The target is a YbgC/YbaW family acyl-CoA thioesterase from Planctomycetota: MTVAKHETSVRVRYAETDRMGIVYHGNYFQYFEIGRTEAMRSLGATYRALEERGFALAVVECAANFRAAAKYDDELRIVTIPAPAGRVRLRFDYEIWRGEKLLCEGFTVLACLREGKPVELPPEIRAMIGTA

The starting binder is a 118-residue nanobody: QVQLQESGGGLVQAGGSLRLSCAASGSSSRINLMGWYRQAPGKEREFVAAILSNGRTGYADSVKGRFTISRDNAKNTVYLQMNSLKPEDTAVYYCAVTLEDDAGTEYWGQGTQVTVSS

Here is the predicted structure of the unmutated complex.
Amino acid sequence: MTVAKHETSVRVRYAETDRMGIVYHGNYFQYFEIGRTEAMRSLGATYRALEERGFALAVVECAANFRAAAKYDDELRIVTIPAPAGRVRLRFDYEIWRGEKLLCEGFTVLACLREGKPVELPPEIRAMIGTA
Amino acid sequence: QVQLQESGGGLVQAGGSLRLSCAASGSSSRINLMGWYRQAPGKEREFVAAILSNGRTGYADSVKGRFTISRDNAKNTVYLQMNSLKPEDTAVYYCAVTLEDDAGTEYWGQGTQVTVSS
């Protein structure tokens, strides 16, 4: 089975840059969210459908390495790779590219919750991240 | 509105195989998630396998490599091929589905008994 890998593109907006003309580092986590959301949609397990079934995914850990700056009007490719991280958690790895240049890499770990308590990953998530 | 009909259960010797089927009827919208669960006497219901409309599958660790889930979208039917069966697989097996446009409603079958003898 091939590893699920998803790409999406965003155009850097002026509001996402700081006074130095580069993307403020906090906005990279919003790019991660965009990638995660679109990856889940593409793989058949949308956030909306999960919430309708009473589940929530909450970020419990995240980190990023900033290798090079992005600027207003850059076109960024967000590469998102979901992976299991246990019975109640899942991990997403991210890469953000401009052309062939890696600008940022990072990850988020999310816990699956129901009524505020950790629960086992629901079937659609297990199918989404299935590698067997 | 959706009704599920499971079949294919029965008695089999350890090492043997069974194929479960679950046909869904009465759906006015596309079925996205189809899955199998099981419940042994005195135990809680546990996840076995699931398949999405796009063909992606997920399995419980205890059945990986022995069980295969598949679906026939034209018949709205999900299958569970169970190979190398063990006495520990003895349980009532339930089919469940959710719809693409109303994932909040889960539909469940009545269950089919699988008994694996040594």

The site spans two partly helical stretches of the target, S42 to R53 and P123 to the C-terminal A132. Binder CDR2 lies across both, with L52 against target G44, E124 and A127, and N54 and R56 hydrogen bonding to target backbone. CDR1 meets target G44, P123 and E124, the framework rests on P123 and R126, and CDR3 faces A49, E52 and R53. Numbering is sequential along each chain, without an antibody scheme. All structures and effects here are computed rather than measured, with each outcome drawn from a comparison of predicted interfaces. Each candidate is made from the best design so far, the reference.

The first candidate, G104->Y in CDR3, is predicted to be strongly deleterious. The glycine only grazes target E52 and R53, and with tyrosine the binder cannot be placed with confidence. The loop may lack room for a ring, or may need a backbone conformation that glycine adopts most easily.

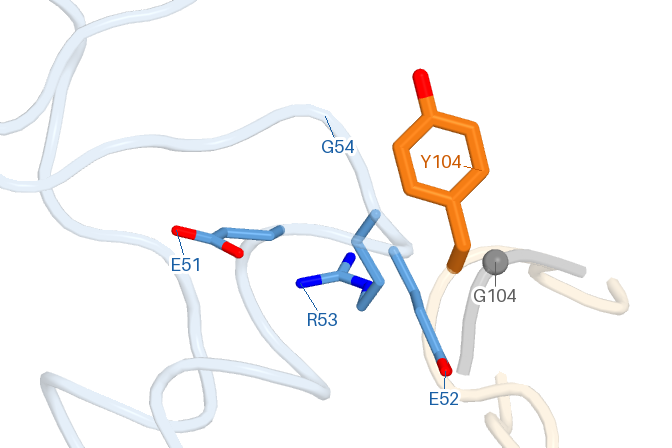
G104->Y laid onto the reference pose, with the old residue gray, the new one orange and target E51 to G54 blue. These views use one predicted model apiece and draw its polar contacts as dashes; the text goes by what most predictions agree on, which may be fewer bonds.

With G58->F in CDR2, predicted affinity falls steeply. This glycine makes glancing contact with target R126 and A127, and the substitution leaves no reliable binding mode. A phenyl ring probably cannot fit so close to the helix.

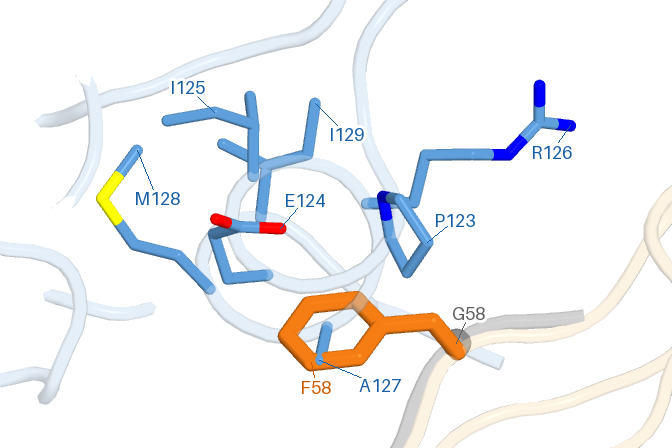
G58->F superimposed on the reference pose, beside target P123 to I129.

G55->Y, also in CDR2, is computed to be favorable and becomes the reference. Neither residue holds a steady contact with the target, so the contacts do not explain the gain. An effect on the shape of the loop between binder N54 and R56 is possible.

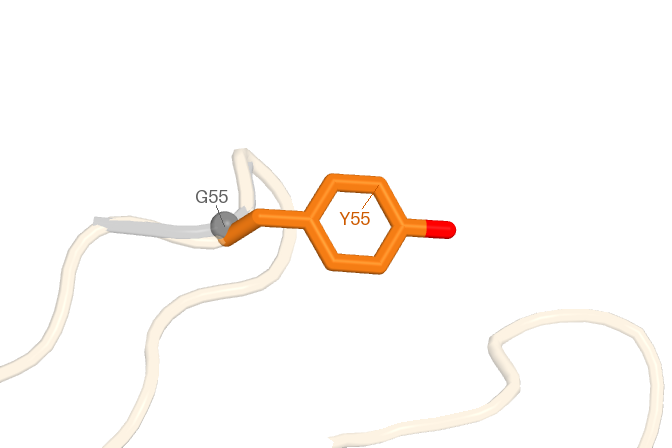
G55->Y, with no target residue near enough to be drawn.

In CDR1, N32->D is predicted to weaken binding. The asparagine hydrogen bonds to the backbone of target G44, whereas aspartate only brushes that residue, plausibly because a carboxylate cannot donate a hydrogen bond as an amide can. The pose also shifts: binder L33 and Y37 leave target P123, Y37 gains a hydrogen bond to target E124, and binder F47 exchanges target R126 for E124 and A127.

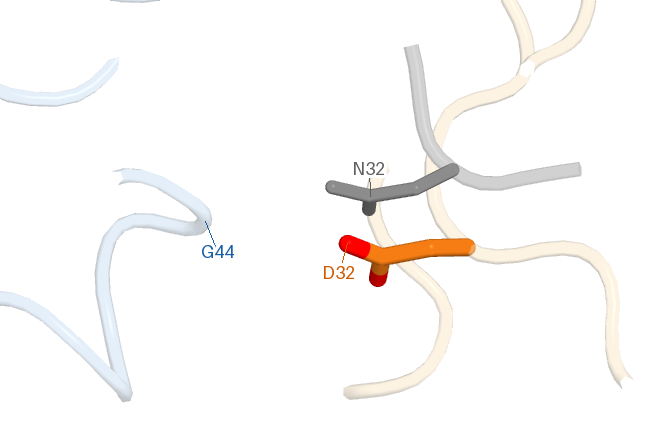
N32->D next to target G44.

G58->M underperforms by a wide margin in silico. Where glycine sits lightly against target R126 and A127, methionine gives no dependable pose. Since a flexible chain fares as poorly as a rigid ring, bulk itself is the likely problem.

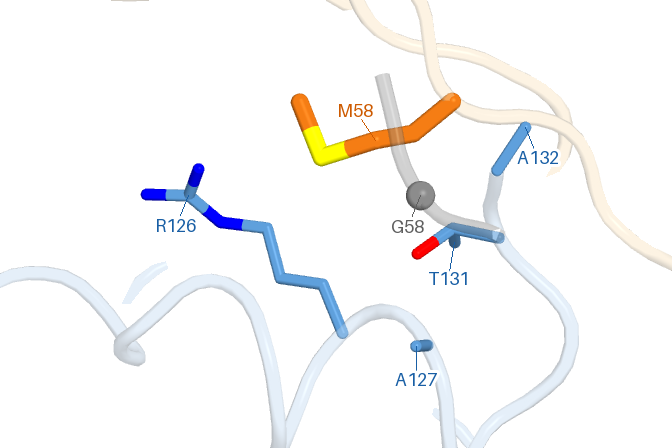
G58->M with target R126, A127, T131 and A132.

Predicted affinity rises with T57->S in CDR2, which is carried forward alongside Y55. Threonine has only marginal contact with target R126, A127 and G130, while serine forms a backbone-to-backbone hydrogen bond with target T131. The hydroxyl is not the bonding group, so removing the branching methyl may simply help the main chain settle against the target's tail.

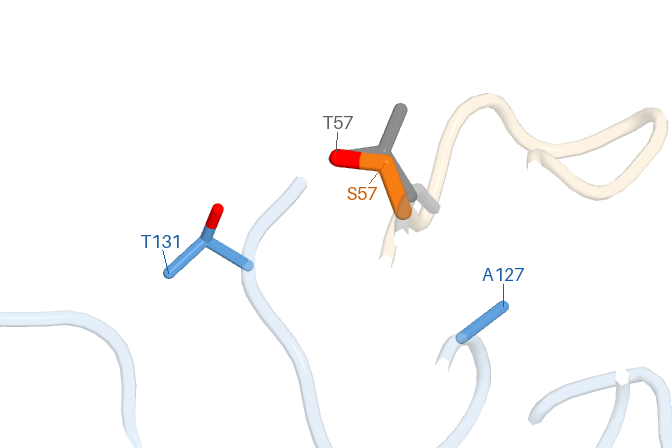
T57->S with target A127 and T131.

Next door, R56->K is computed to be highly unfavorable. In the reference, arginine lies against target L43 and A132 and hydrogen bonds to the backbone of M128 and G130. Lysine contacts L43 and M128 but makes neither bond. Binder S57 also loses its bond to target T131, and binder Y37 and L52 come off target P123 and E124, respectively. Positive charge alone seems insufficient: the broad guanidinium group can reach several carbonyls in a geometry that a single amine cannot easily copy.

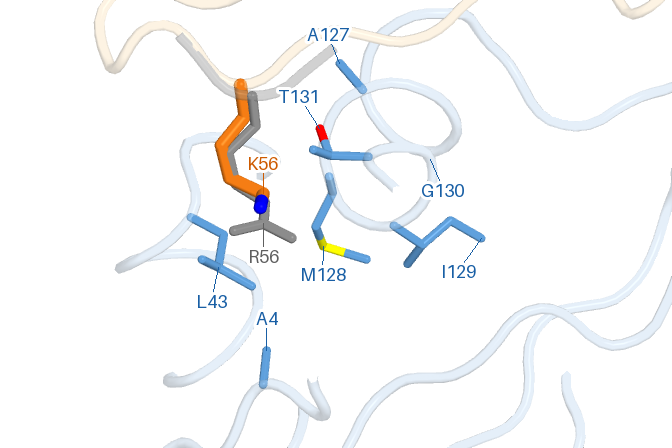
R56->K among target A4, L43 and A127 to T131.

L52->G, in CDR2, is predicted to weaken binding greatly. Leucine bridges the two stretches of the site, touching target G44 on one side and E124 and A127 on the other. Without it the binder has no well-defined placement, as might be expected from emptying the middle of an interface and loosening the backbone there.

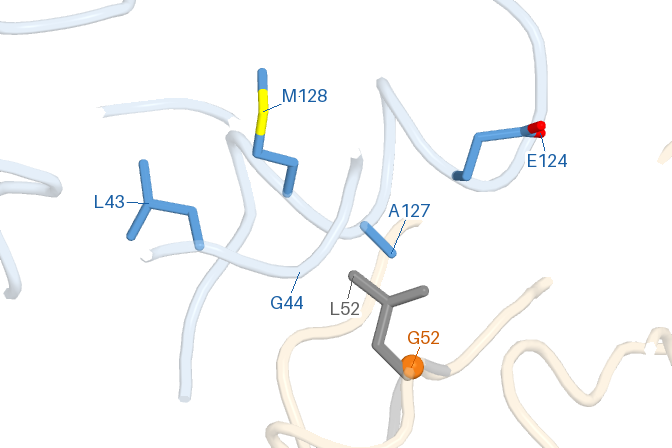
L52->G laid onto the reference pose, with target L43, G44, E124, A127 and M128.

The CDR2 substitution A50->T brings a large fall in predicted affinity. Both residues rest on target P123, but with threonine binder Y37 loses that proline and binder N32 loses its bond to target G44. A new bond from binder R56 to the backbone of target A127 does not compensate. The branched side chain may act as a wedge where only a methyl fits comfortably.

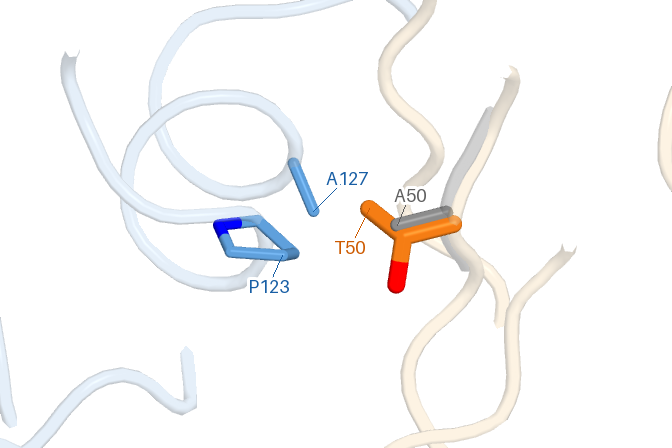
A50->T facing target P123 and A127.

S57->W is predicted to be deleterious. Tryptophan replaces the main-chain bond to target T131 with packing against M1 and T131. Binder R56 picks up target M1 and A4 but gives up its bond to G130. The added surface appears to be worth less than the two backbone interactions it displaces.

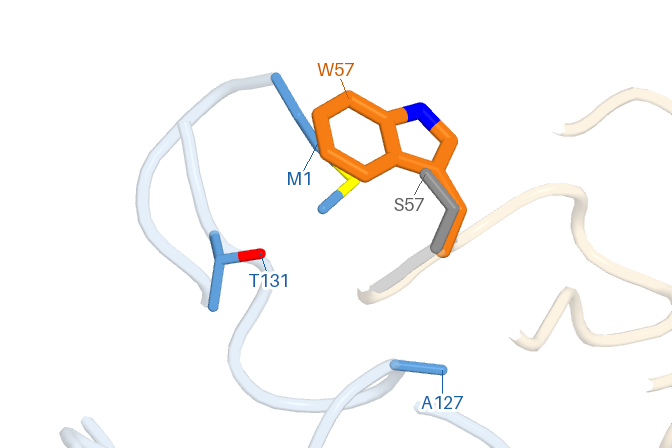
S57->W with target M1, A127 and T131.

N32->Y outperforms the reference in silico and is kept, joining Y55 and S57. The hydrogen bond to target G44 gives way to packing against target A45 and A49, while binder L33 loses contact with target P123. Two alanines offer a shallow nonpolar patch, and covering it with an aromatic ring probably more than repays the lost bond.

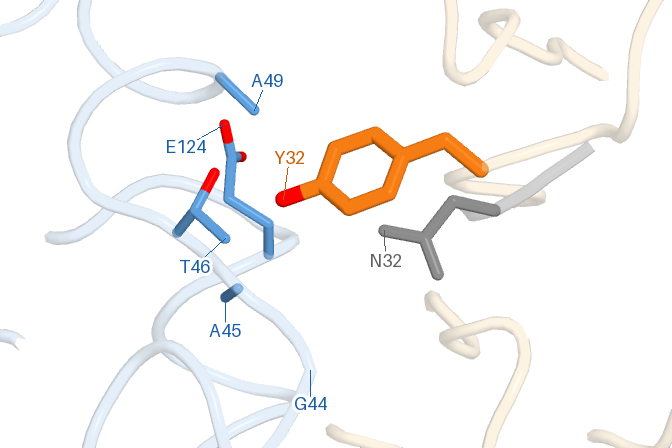
N32->Y with target G44, A45, T46, A49 and E124.

Back in CDR2, N54->F is computed to be unfavorable. Asparagine hydrogen bonds to the backbone of target L43. Phenylalanine instead lies over S42, L43 and G44, and binder Y32 gains contact with target E124. This is the end of a target helix, where free carbonyls are likely to prefer a donor to a ring that covers them without bonding.

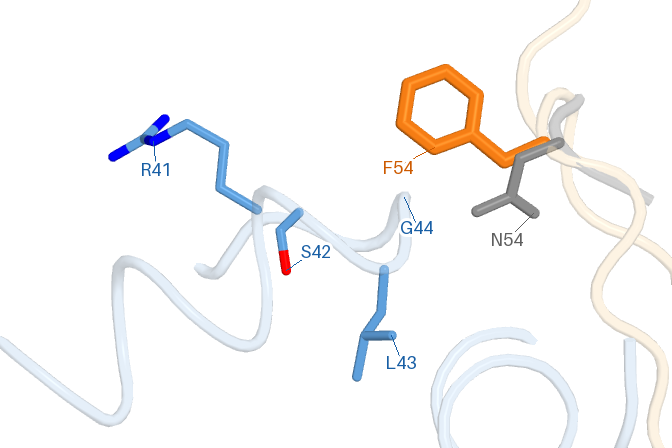
N54->F alongside target R41 to G44.

Y55->H is predicted to be neutral, so the reference keeps its tyrosine. Both rings merely skim target T131 and A132, consistent with a peripheral position that does not distinguish between them.

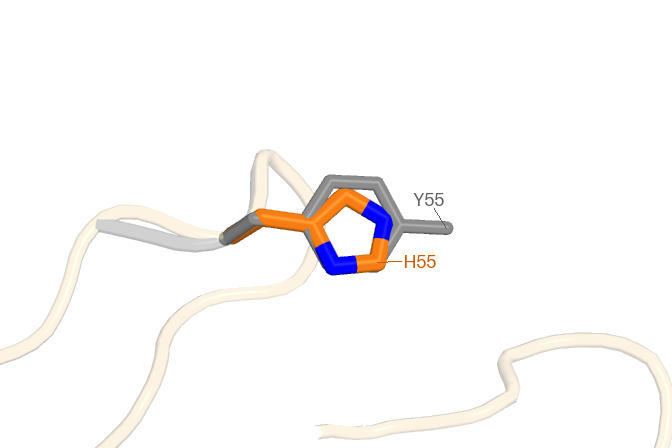
Y55->H, with no target residue within drawing distance.

Predicted affinity falls sharply with Y32->L. The tyrosine's packing against target A45 and A49 dwindles to faint contact with G44 and A49, and binder R56 comes away from target L43. Hydrophobicity alone does not seem to be enough; leucine presumably lacks the reach and flat face of the ring, and it cannot make asparagine's hydrogen bond either.

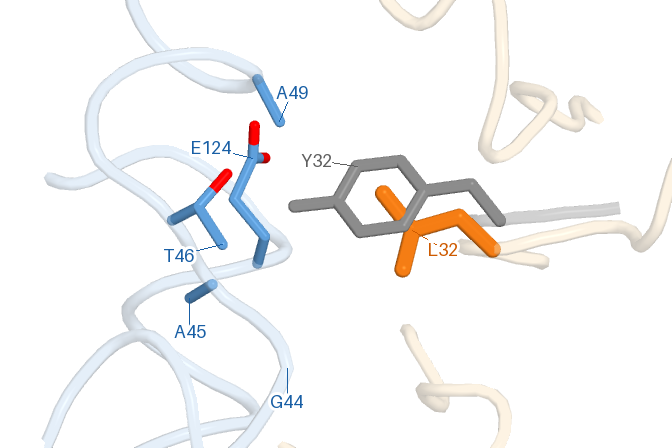
Y32->L with target G44, A45, T46, A49 and E124.

At the neighboring CDR1 position, L33->F underperforms heavily in silico. Leucine contacts only target E124, whereas phenylalanine also reaches R53 and P123, and binder Y32 gains contact with E124. These added contacts do not account for the result, though the larger ring may crowd the interface.

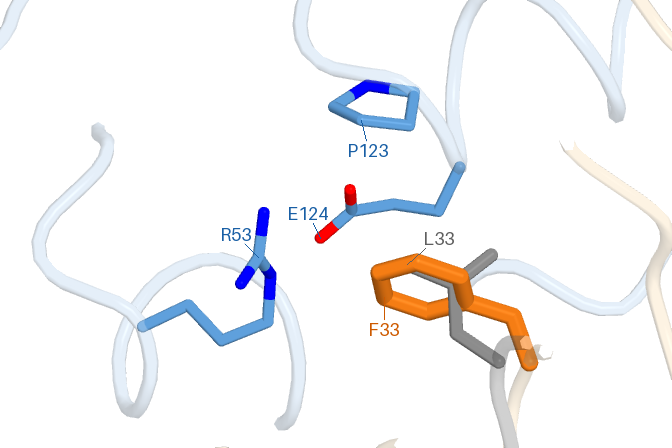
L33->F amid target R53, P123 and E124.

R56->L is predicted to be severely deleterious. Arginine combines packing against target L43 and A132 with bonds to the M128 and G130 backbone, and with leucine no convincing complex emerges. A purely nonpolar side chain has no donors for those carbonyls, which supports the reading of the lysine result.

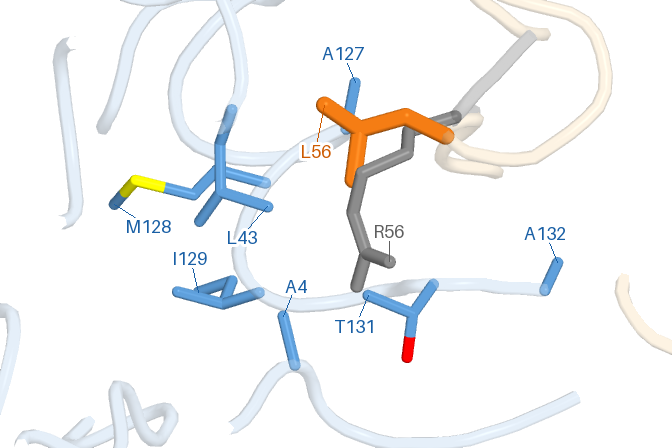
R56->L with target A4, L43, A127 to I129, T131 and A132.

L52->K is computed to be very unfavorable. The reference leucine nestles among target G44, E124, A127 and M128, while the lysine candidate cannot be positioned reliably. Although E124 could in principle pair with the amine, the spot seems to need compact nonpolar bulk, which neither lysine nor glycine supplies.

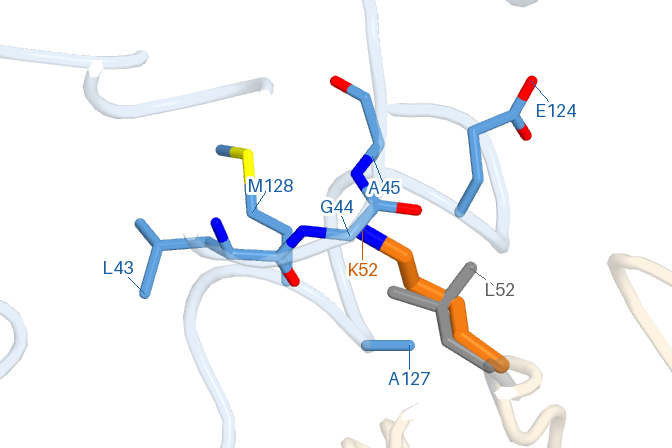
L52->K superimposed on the reference pose, with target L43 to A45, E124, A127 and M128.

R56->P is predicted to weaken binding drastically. Proline retains contact with target L43 but loses A132 and the bonds to M128 and G130. Binder S57 lets go of target T131, and the bond from binder N54 slips from target L43 to S42. Proline has no hydrogen bond donor, and its constrained backbone may also reshape the loop.

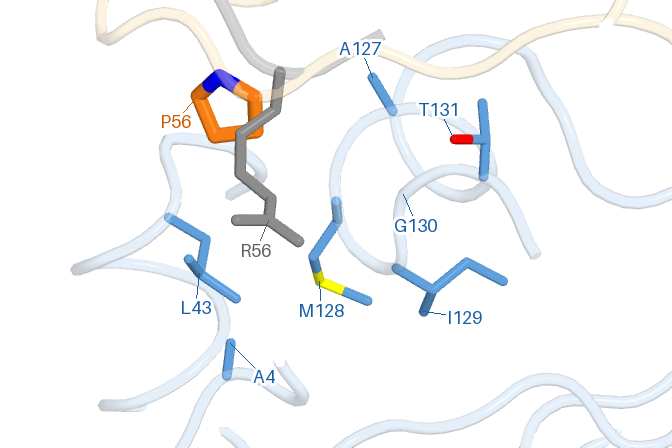
R56->P among target A4, L43 and A127 to T131.

The best design overall is N32->Y + G55->Y + T57->S, which far outperforms the starting nanobody in silico, with an interface predicted at moderate confidence: QVQLQESGGGLVQAGGSLRLSCAASGSSSRIYLMGWYRQAPGKEREFVAAILSNYRSGYADSVKGRFTISRDNAKNTVYLQMNSLKPEDTAVYYCAVTLEDDAGTEYWGQGTQVTVSS

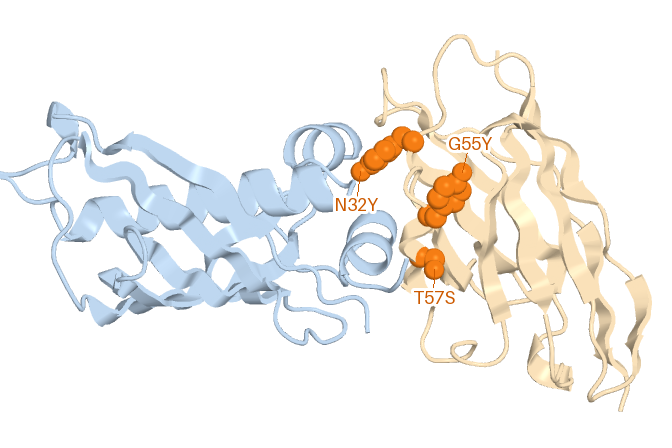
The whole final complex, with the target pale blue, the binder pale orange and the side chains that differ from the start as orange spheres.

Against this target, the predictions favor a CDR2 that surrounds a nonpolar center with hydrogen bonds to target backbone. That means leucine at binder position 52, asparagine at 54 for target L43, arginine at 56 for target M128 and G130, and serine at 57, whose main chain pairs with target T131. At binder position 55, tyrosine is preferred to glycine for reasons the contacts leave open, and histidine does about as well. In CDR1, they favor tyrosine at 32 over target A45 and A49, and leucine at 33. Binder F47 against target P123 and R126, binder A103 against target A49 and R53, and the salt bridge from binder E106 to target R53 also support the modelled interface, though none is tested by substitution.

The predictions argue against enlarging binder L33, A50, G58 or G104, against aspartate or leucine at 32, against emptying or charging position 52, and against trading the hydrogen bonds at 54, 56 and 57 for packing. Extra contact alone is a poor guide: they favor a ring over the target's alanine patch and hydrogen bonding partners along its exposed backbone.